The surface that the binder covered on its target, a DUF2750 domain-containing protein from Exiguobacterium, consisted largely of loops, with stretches of helix and strand between them. It mixed aromatic and aliphatic side chains with charged groups and exposed backbone. The binder was an 84-residue minibinder with two helices joined by a long loop. All structures and effects on binding described here were computed, and none was tested by experiment.

Target sequence: MFINKEQSAEQAELFLETVLETGAVYGLSKFEQSGWTNCPSNQEESDVLLFFSSKSAAKALQTKEWADYHLIRLDLDLFMDGWLPNMIDDGLYCGLDWGPELVGLELDPENVLADLEGSHDSGAS

Starting binder sequence: RLSRSESEREFREMLLQKRRAIERFIRRYRAAIARGEQPPPAKNPANPDGPLTPNGAGSPPADIYEELLRSAEAQLAIVEEALQ

The two are predicted to dock like this:
């Protein structure tokens, strides 16, 4: 019922495993190509952009103030090659599979990208 | 594994931290509007190399400030309800 820091880290790890398997990242946007869901960052004067590993995870947030937001699917290649590098340049953070209470880890997109690239390079999986 | 009461305490601490972050954001944006500053350009991460357009549908910059504040105030309400 209540999520803690350990569960938040496990949630982020599951996000990464899922998107590597499916090749898709989901999100919510006020308009189809603009206005991606963001939250204020805990650590600095920055924002957290929210990403989801499944449609159902994203839809869980559409039940309140984001009910009129559009569900958007990103190819994993676009996420890794476009979104994450631009977020690094802009000083933005990733929130991966956060629940509707908006509690979760704020992840550095540089680290998210490195983790995804590391899994693409590994033949051990 | 944490007990239920330890998990509730951590969750509450994370919510309190989030509330402080949201309140700081709201204060900053209201102050920027009062000074007549332009909001940050609206990013469209779905087209990261393209020109920035407010709201994609041509909404004016003033609507962007109001939308960001409405979103932050709605987020604050979510966090405060969860803290009850």
């Amino acid at each position: 019922m209540f999520i803690n820091k350990e569960q938040s880290a496990e949630q982020a790890e599951l996000f990464l495993e899922t998107v590597l398997e499916t090749g898709a990242v989901y999100g919510l946007s006020k308009f189809e190509q603009s206005g991606w869901t963001n939250c204020p960052s805990n650590q600095e004067e920055s924002d957290v952009l929210l990403f989801f590993s499944s449609k159902s995870a994203a839809k869980a947030l559409q039940t309140k103030e984001w009910a009129d937001y559009h569900l958007i699917r990103l190819d994993l290649d676009l996420f890794m090659d476009g979104w994450l590098p631009n977020m690094i340049d802009d000083g933005l953070y990733c929130g991966l599979d956060w629940g509707p209470e908006l509690v979760g880890l704020e992840l550095d997109p540089e680290n998210v990208l490195a983790d995804l690239e590391g899994s693409h390079d590994s033949g051990a999986s | 594994r944490l007990s239920r009461s330890e998990s509730e305490r951590e969750f509450r601490e994370m919510l309190l931290q989030k509330r402080r972050a949201i309140e700081r954001f709201i204060r900053r944006y209201r102050a920027a509007i009062a000074r007549g500053e332009q909001p940050p350009p609206a990013k469209n991460p779905a087209n990261p190399d393209g020109p920035l357009t407010p709201n994609g549908a041509g909404s004016p910059p003033a609507d962007i400030y109001e939308e960001l504040l409405r979103s932050a105030e709605a987020q604050l309400a979510i966090v405060e309800e969860a803290l009850q």

Each candidate was made from the best design so far, the incumbent, and compared with it.

The first candidate carried E67D/A74I/I78F, which modeling suggested loosened binding. In the starting binder's second helix, Glu67 had hydrogen-bonded to target Tyr69, and Ala74 had rested against target Glu65. The variant could not be placed reliably, so its contacts offered no explanation.

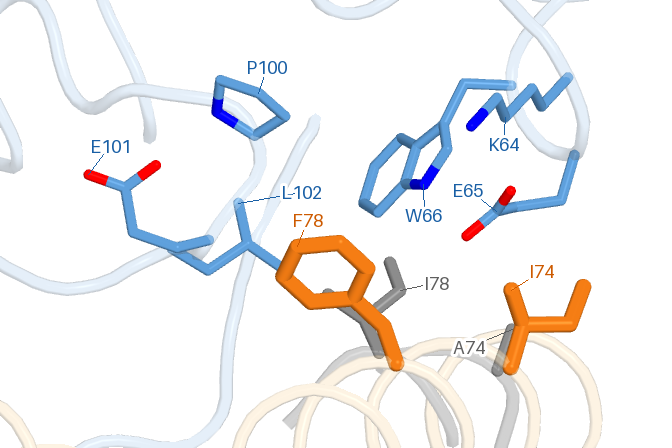
I78F and A74I near target Lys64, Glu65, Trp66 and Glu101, with old side chains gray, new ones orange and target residues blue. Throughout, dashed lines are the polar contacts of just the one model drawn; the description keeps to bonds found in a majority of the models.

The K18R/P45Y variant was predicted to associate more readily and became the incumbent. Binder Arg18 kept lysine's contacts with target Pro40, Trp98 and Glu106, adding a hydrogen bond to the Leu102 backbone. In the binder's loop, Tyr45 gave up proline's contact with target Trp36 but kept Trp83, reached Leu49, Met87 and Leu92, and hydrogen-bonded to Asp90 and the Asn86 backbone. A ring tipped with a hydroxyl plausibly suited this greasy patch with its polar rim, though either edit could have supplied the gain.

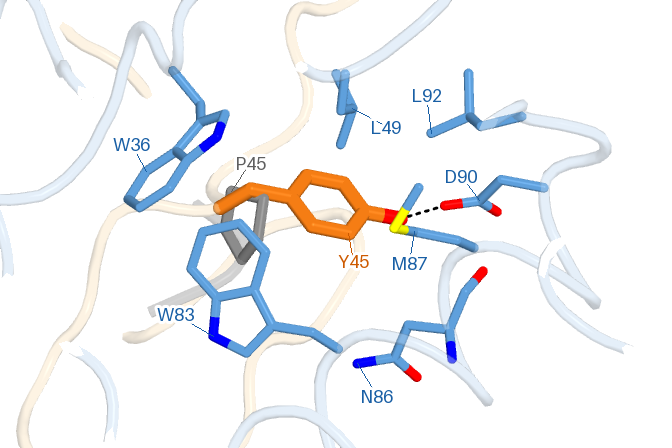
P45Y among target Trp36, Trp83, Asn86, Met87 and Asp90.

In terms of predicted binding, A21K/Q75L was a large step backward. Binder Ala21 had touched target Pro40, while binder Gln75 had nestled among target Cys39, Trp66 and Leu102 and hydrogen-bonded to the Asn38 backbone. Leucine cannot form that bond, and lysine needs more room than alanine, but without a dependable model of the complex both explanations remained guesses.

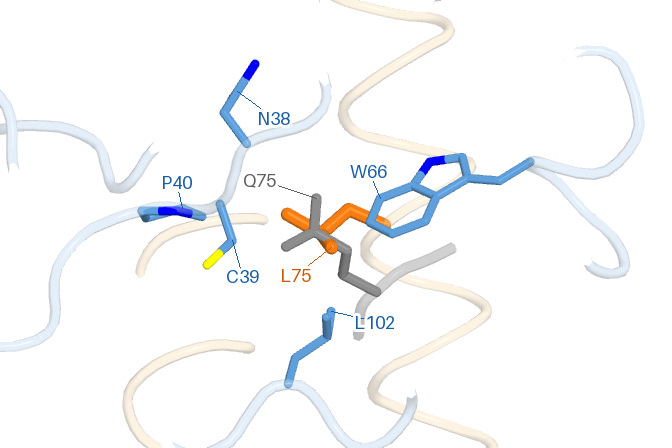
Q75L beside target Asn38, Cys39, Trp66 and Leu102.

F11Y/K43L/E67S weakened the computed affinity. Binder Tyr11 gained a hydrogen bond to target Glu101, but binder Leu43 lost lysine's salt bridge to target Asp90, and the short Ser67 lost the bond to target Tyr69. Those polar losses may have outweighed the gain.

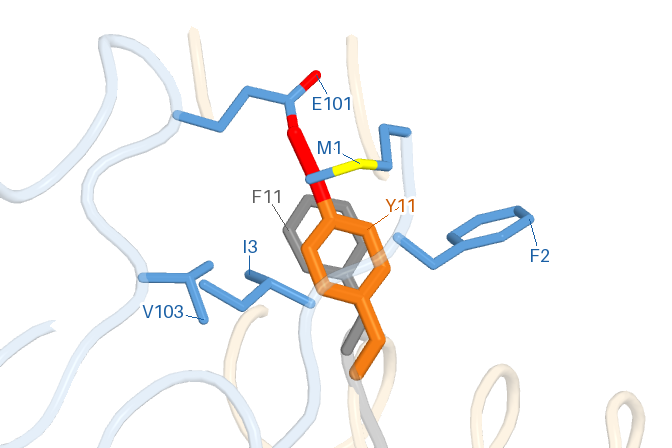
F11Y near target Phe2, Ile3, Glu101 and Val103.

L2V/I64H/V79F appeared detrimental to modeled binding. All three positions had been peripheral, although binder Leu2 had leaned on target Asn4. The cost may have been indirect, since binder Glu67 and Ser71 lost their hydrogen bonds to target Tyr69 and Trp66.

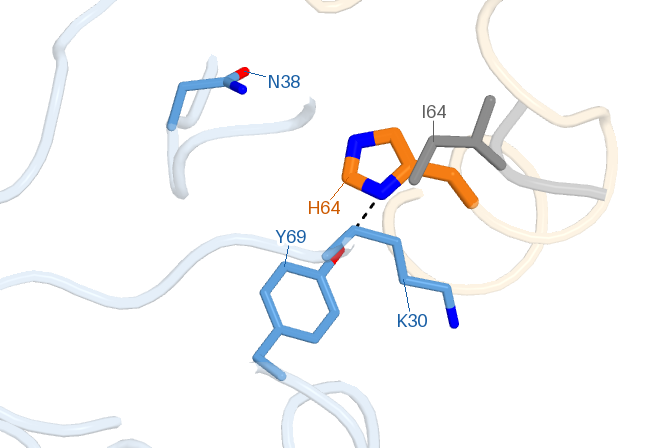
I64H near target Lys30, Asn38 and Tyr69, with the old binder overlaid on the new pose.

With R1G/R28A introduced, binding was expected to stay about the same, and the incumbent stood. Binder position 1 only grazed target Glu6 in either form. Trimming binder Arg28 removed its contact with target Glu45, which suggested that this contact contributed little.

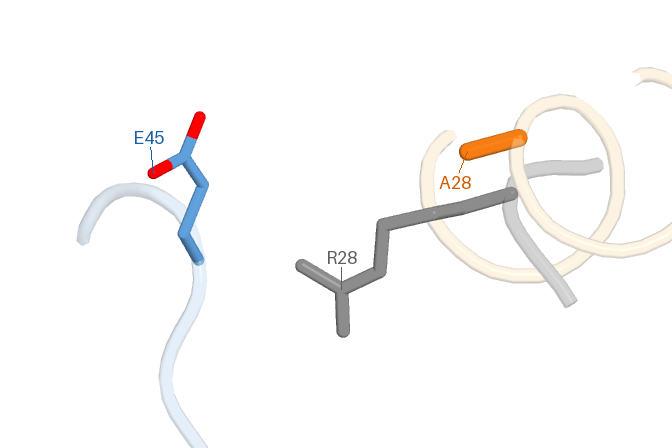
R28A opposite target Glu45.

The modeled complex suggested that K43R/G58V/I64Y tightened binding, and all three edits were kept. Binder Arg43 preserved the salt bridge to target Asp90 and added a hydrogen bond to Asn86, as its broad guanidinium group can serve two partners. Binder Val58 and Tyr64 made no lasting target contact, so arginine was the likeliest contributor, though it was not tested alone.

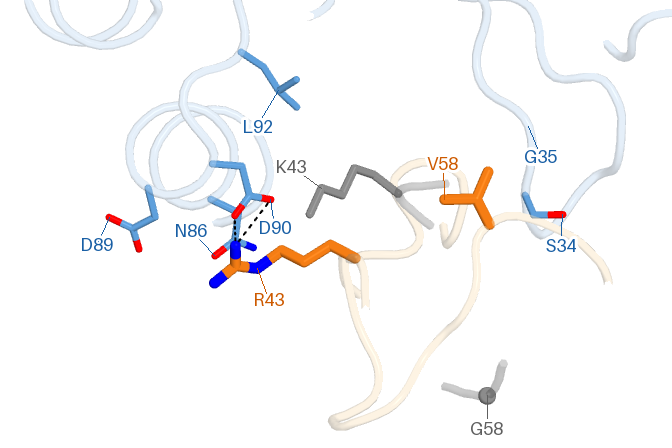
K43R and G58V with target Ser34, Gly35, Asn86 and Asp90.

The F25L/Y45W variant was predicted to associate far less readily than the incumbent. Binder Leu25 retained target Pro40 but lost phenylalanine's reach to Glu45 and Ser46. Binder Trp45 lay against target Trp36 and Trp83, without tyrosine's hydrogen bonds to Asn86 and Asp90. The larger ring may have fitted poorly, but the two edits' effects could not be separated.

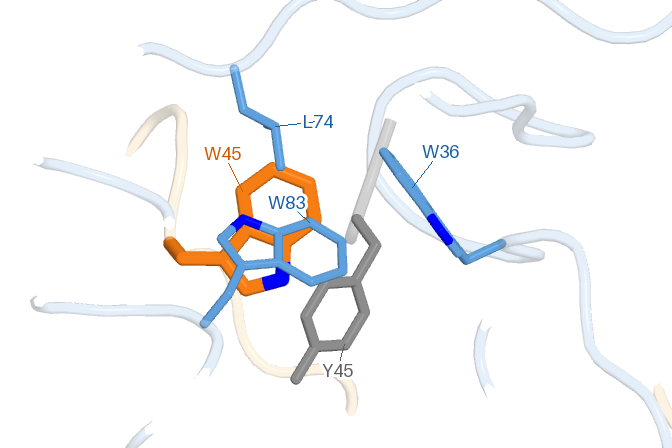
Y45W near target Trp36, Leu74 and Trp83, with the old binder overlaid on the new pose.

For predicted binding, R28Q/A46Q/I78V was neither a gain nor a loss, and it was not kept. Binder Gln28 replaced a salt bridge to target Glu45 with a hydrogen bond, and binder Val78 kept isoleucine's partners. Binder Gln46 added hydrogen bonds to target Ser29 and the backbone of Glu32 and Ser34, which perhaps only repaid the cost of displacing water.

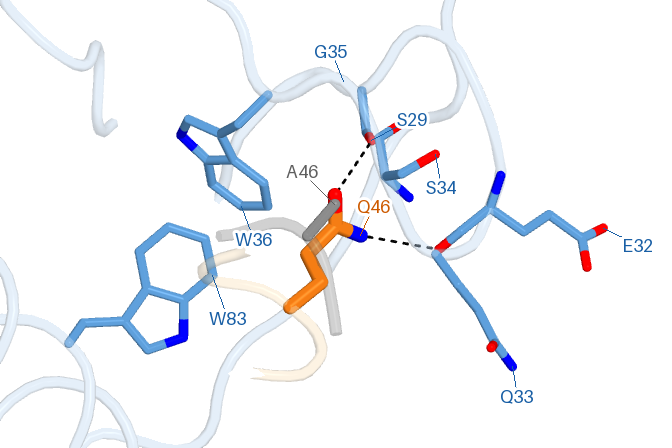
A46Q beside target Ser29, Glu32, Ser34 and Trp36.

Y45W/I78L lowered the predicted affinity. This time binder Trp45 held hydrogen bonds to target Asn86 and Asp90, yet it again lacked tyrosine's contacts with Leu49 and Leu92. Binder Leu78 shifted from target Glu101 and Leu102 to Trp66. Both tryptophan candidates were consistent with tyrosine fitting better, although each carried a second edit.

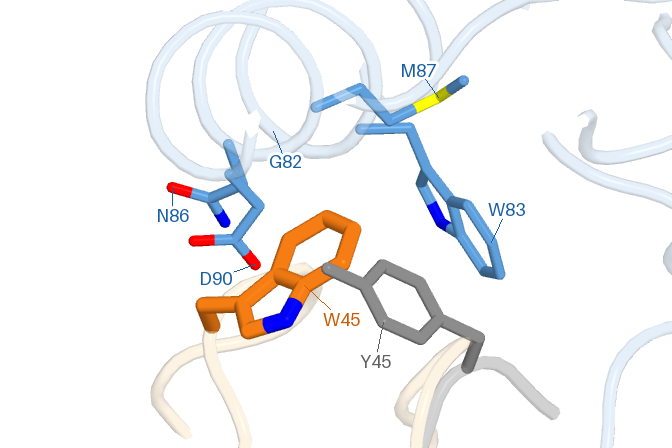
Y45W near target Trp83, Asn86, Met87 and Asp90, with the old binder overlaid on the new pose.

R24E/R43K/P48L appeared harmful to binding in the model. Binder Arg24 had paired with target Glu45 and bonded to the Ser41 backbone, whereas glutamate did neither. Binder Lys43 lost arginine's hold on target Asn86 and Asp90, and binder position 48 had little contact to lose. Placing a negative charge beside an acidic target loop probably contributed.

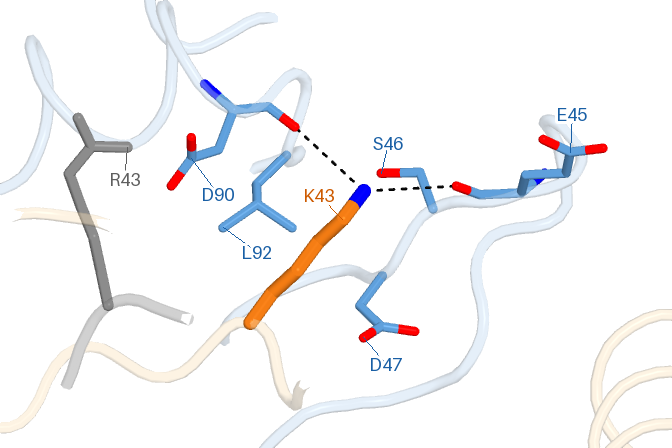
R43K with target Glu45, Asp90 and Leu92, with the old binder overlaid on the new pose.

Introducing S7V/E8R/P61L was expected to improve binding, and this candidate became the incumbent. Binder Val7 traded serine's hydrogen bond to target Asn4 for packing across Phe2, Ile3 and Asn4, plausibly a better match for this partly hydrophobic segment. Binder Arg8 touched target Phe2 as glutamate had, and binder Leu61 stayed off the interface. No edit's share was isolated.

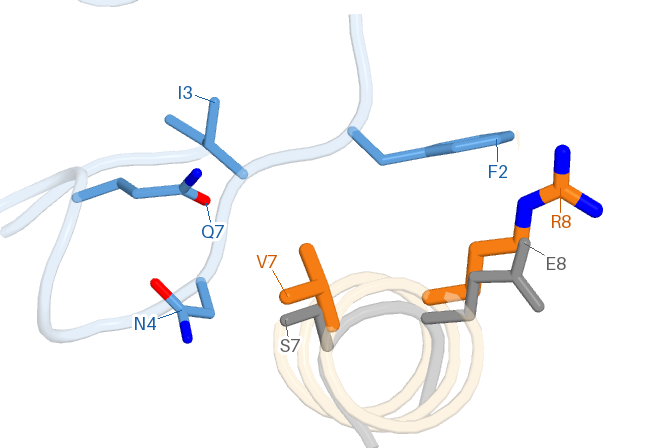
S7V and E8R along target Phe2, Ile3 and Asn4.

Modeling suggested that R18M/V79D greatly loosened binding. Binder Arg18 had formed a salt bridge with target Glu106 and hydrogen bonds to Asn42 and the backbone of Pro40 and Leu102, a network methionine cannot reproduce. Binder Val79 had only brushed target Glu101. Losing arginine was thus the likelier cause, although the variant's placement was too uncertain to check.

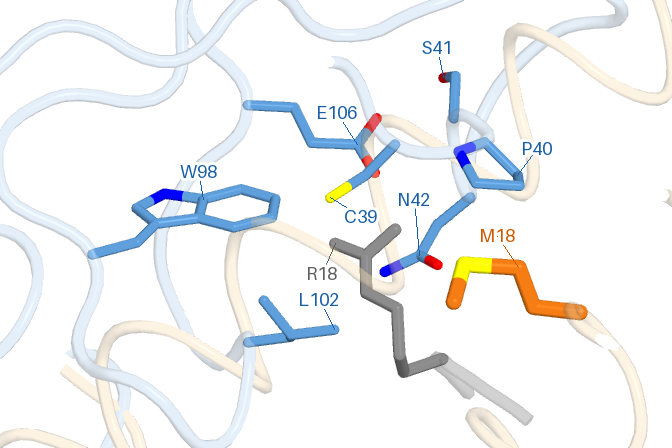
R18M among target Pro40, Trp98, Leu102 and Glu106, with the variant overlaid on the earlier pose.

The F25A/P54I/A57P variant was predicted to associate more readily and was carried forward. Binder Ala25 kept only target Pro40, suggesting that phenylalanine's contacts with Glu45 and Ser46 were dispensable. Binder Ile54 newly met target Trp83, while binder Pro57 made no persistent contact. Extra hydrophobic cover or a changed loop shape could have helped.

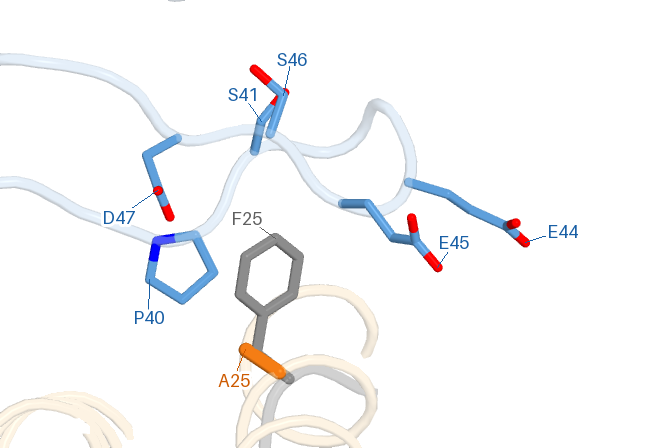
F25A near target Pro40, Glu45 and Ser46.

In terms of computed binding, L2A/T53A was about level with the incumbent, which stayed. Before and after, these binder positions merely skimmed the target near Asn4 and Gln33, so there was apparently little to lose.

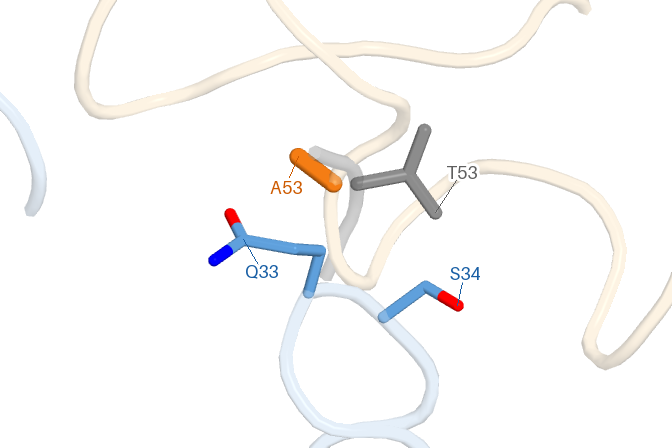
T53A beside target Gln33 and Ser34.

V7A/F11Y/I22Y weakened the modeled affinity. Binder Ala7 lost contact with target Ile3, binder Tyr11 lost target Glu101, and binder Tyr22 simply took over isoleucine's contact with target Pro40. Thinner packing around the target's N-terminus was one possible cause, and the lost salt bridge between binder Glu81 and target Lys64 was another.

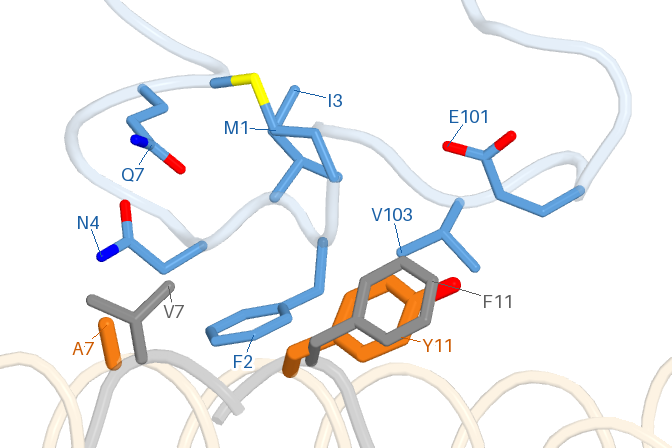
F11Y and V7A near target Phe2, Ile3, Glu101 and Val103.

F11L/L52S/S71D appeared unfavorable for predicted binding. Binder Leu11 kept target Phe2 and Val103 but no longer spanned Ile3 and Glu101. Binder Ser52 largely let go of target Gln33, and binder Asp71 bonded to target Tyr69 instead of Glu65. Leucine may have been too small to replace the ring, though all three edits altered contacts.

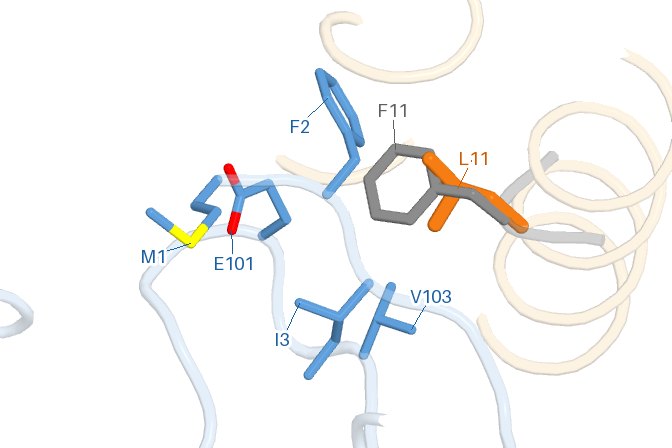
F11L among target Phe2, Ile3, Glu101 and Val103.

With P51V/L52Y/E67W introduced, binding was expected to remain about the same, and the edits were not kept. Binder Tyr52 spread from target Gln33 across the surrounding loop and onto Trp83, adding hydrogen bonds, while binder Val51 made only glancing contact. Binder Trp67 bonded to target Tyr69 but surrendered the salt bridge to Lys30. Gains and losses may have canceled.

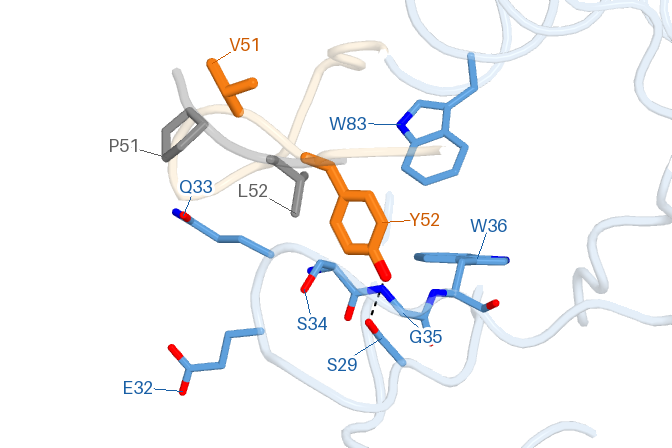
L52Y and P51V beside target Ser29, Gln33, Trp36 and Trp83.

The best design overall was therefore the candidate that added F25A/P54I/A57P to K18R/P45Y, K43R/G58V/I64Y and S7V/E8R/P61L. It was predicted to bind far better than the start, and its interface was modeled with confidence.

Final binder sequence: RLSRSEVRREFREMLLQRRRAIERAIRRYRAAIARGEQPPPARNYANPDGPLTINGPVSPLADYYEELLRSAEAQLAIVEEALQ

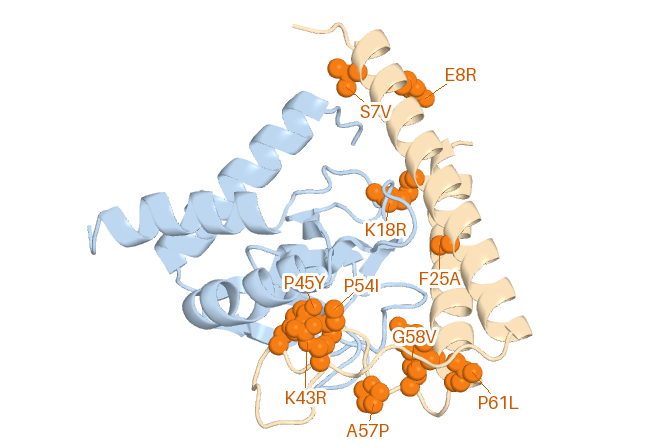
The final complex, with the target pale blue, the binder pale orange and side chains that differ from the start as orange spheres.

Because edits came in groups, preferences at single positions remained inferences. On the binder's first helix, the predictions favored hydrophobic Val7, Phe11 and Met14 against the target's N-terminus and Val103, and Arg18 for target Glu106 and nearby backbone. In the binder's loop, they favored Arg43 and Tyr45 facing target Asn86 and Asp90, with Tyr45 and a hydrophobic Ile54 covering target Trp83. On the second helix, they favored keeping Gln75, whose amide bonded to the target's Asn38 backbone. Alanine sufficed at binder position 25, and extra contacts around target Gln33 brought no clear gain.

The predictions disfavored candidates with nonpolar replacements at binder positions 18, 43 or 75, tryptophan at 45, tyrosine or leucine at 11, or glutamate at 24 facing the target's acidic loop.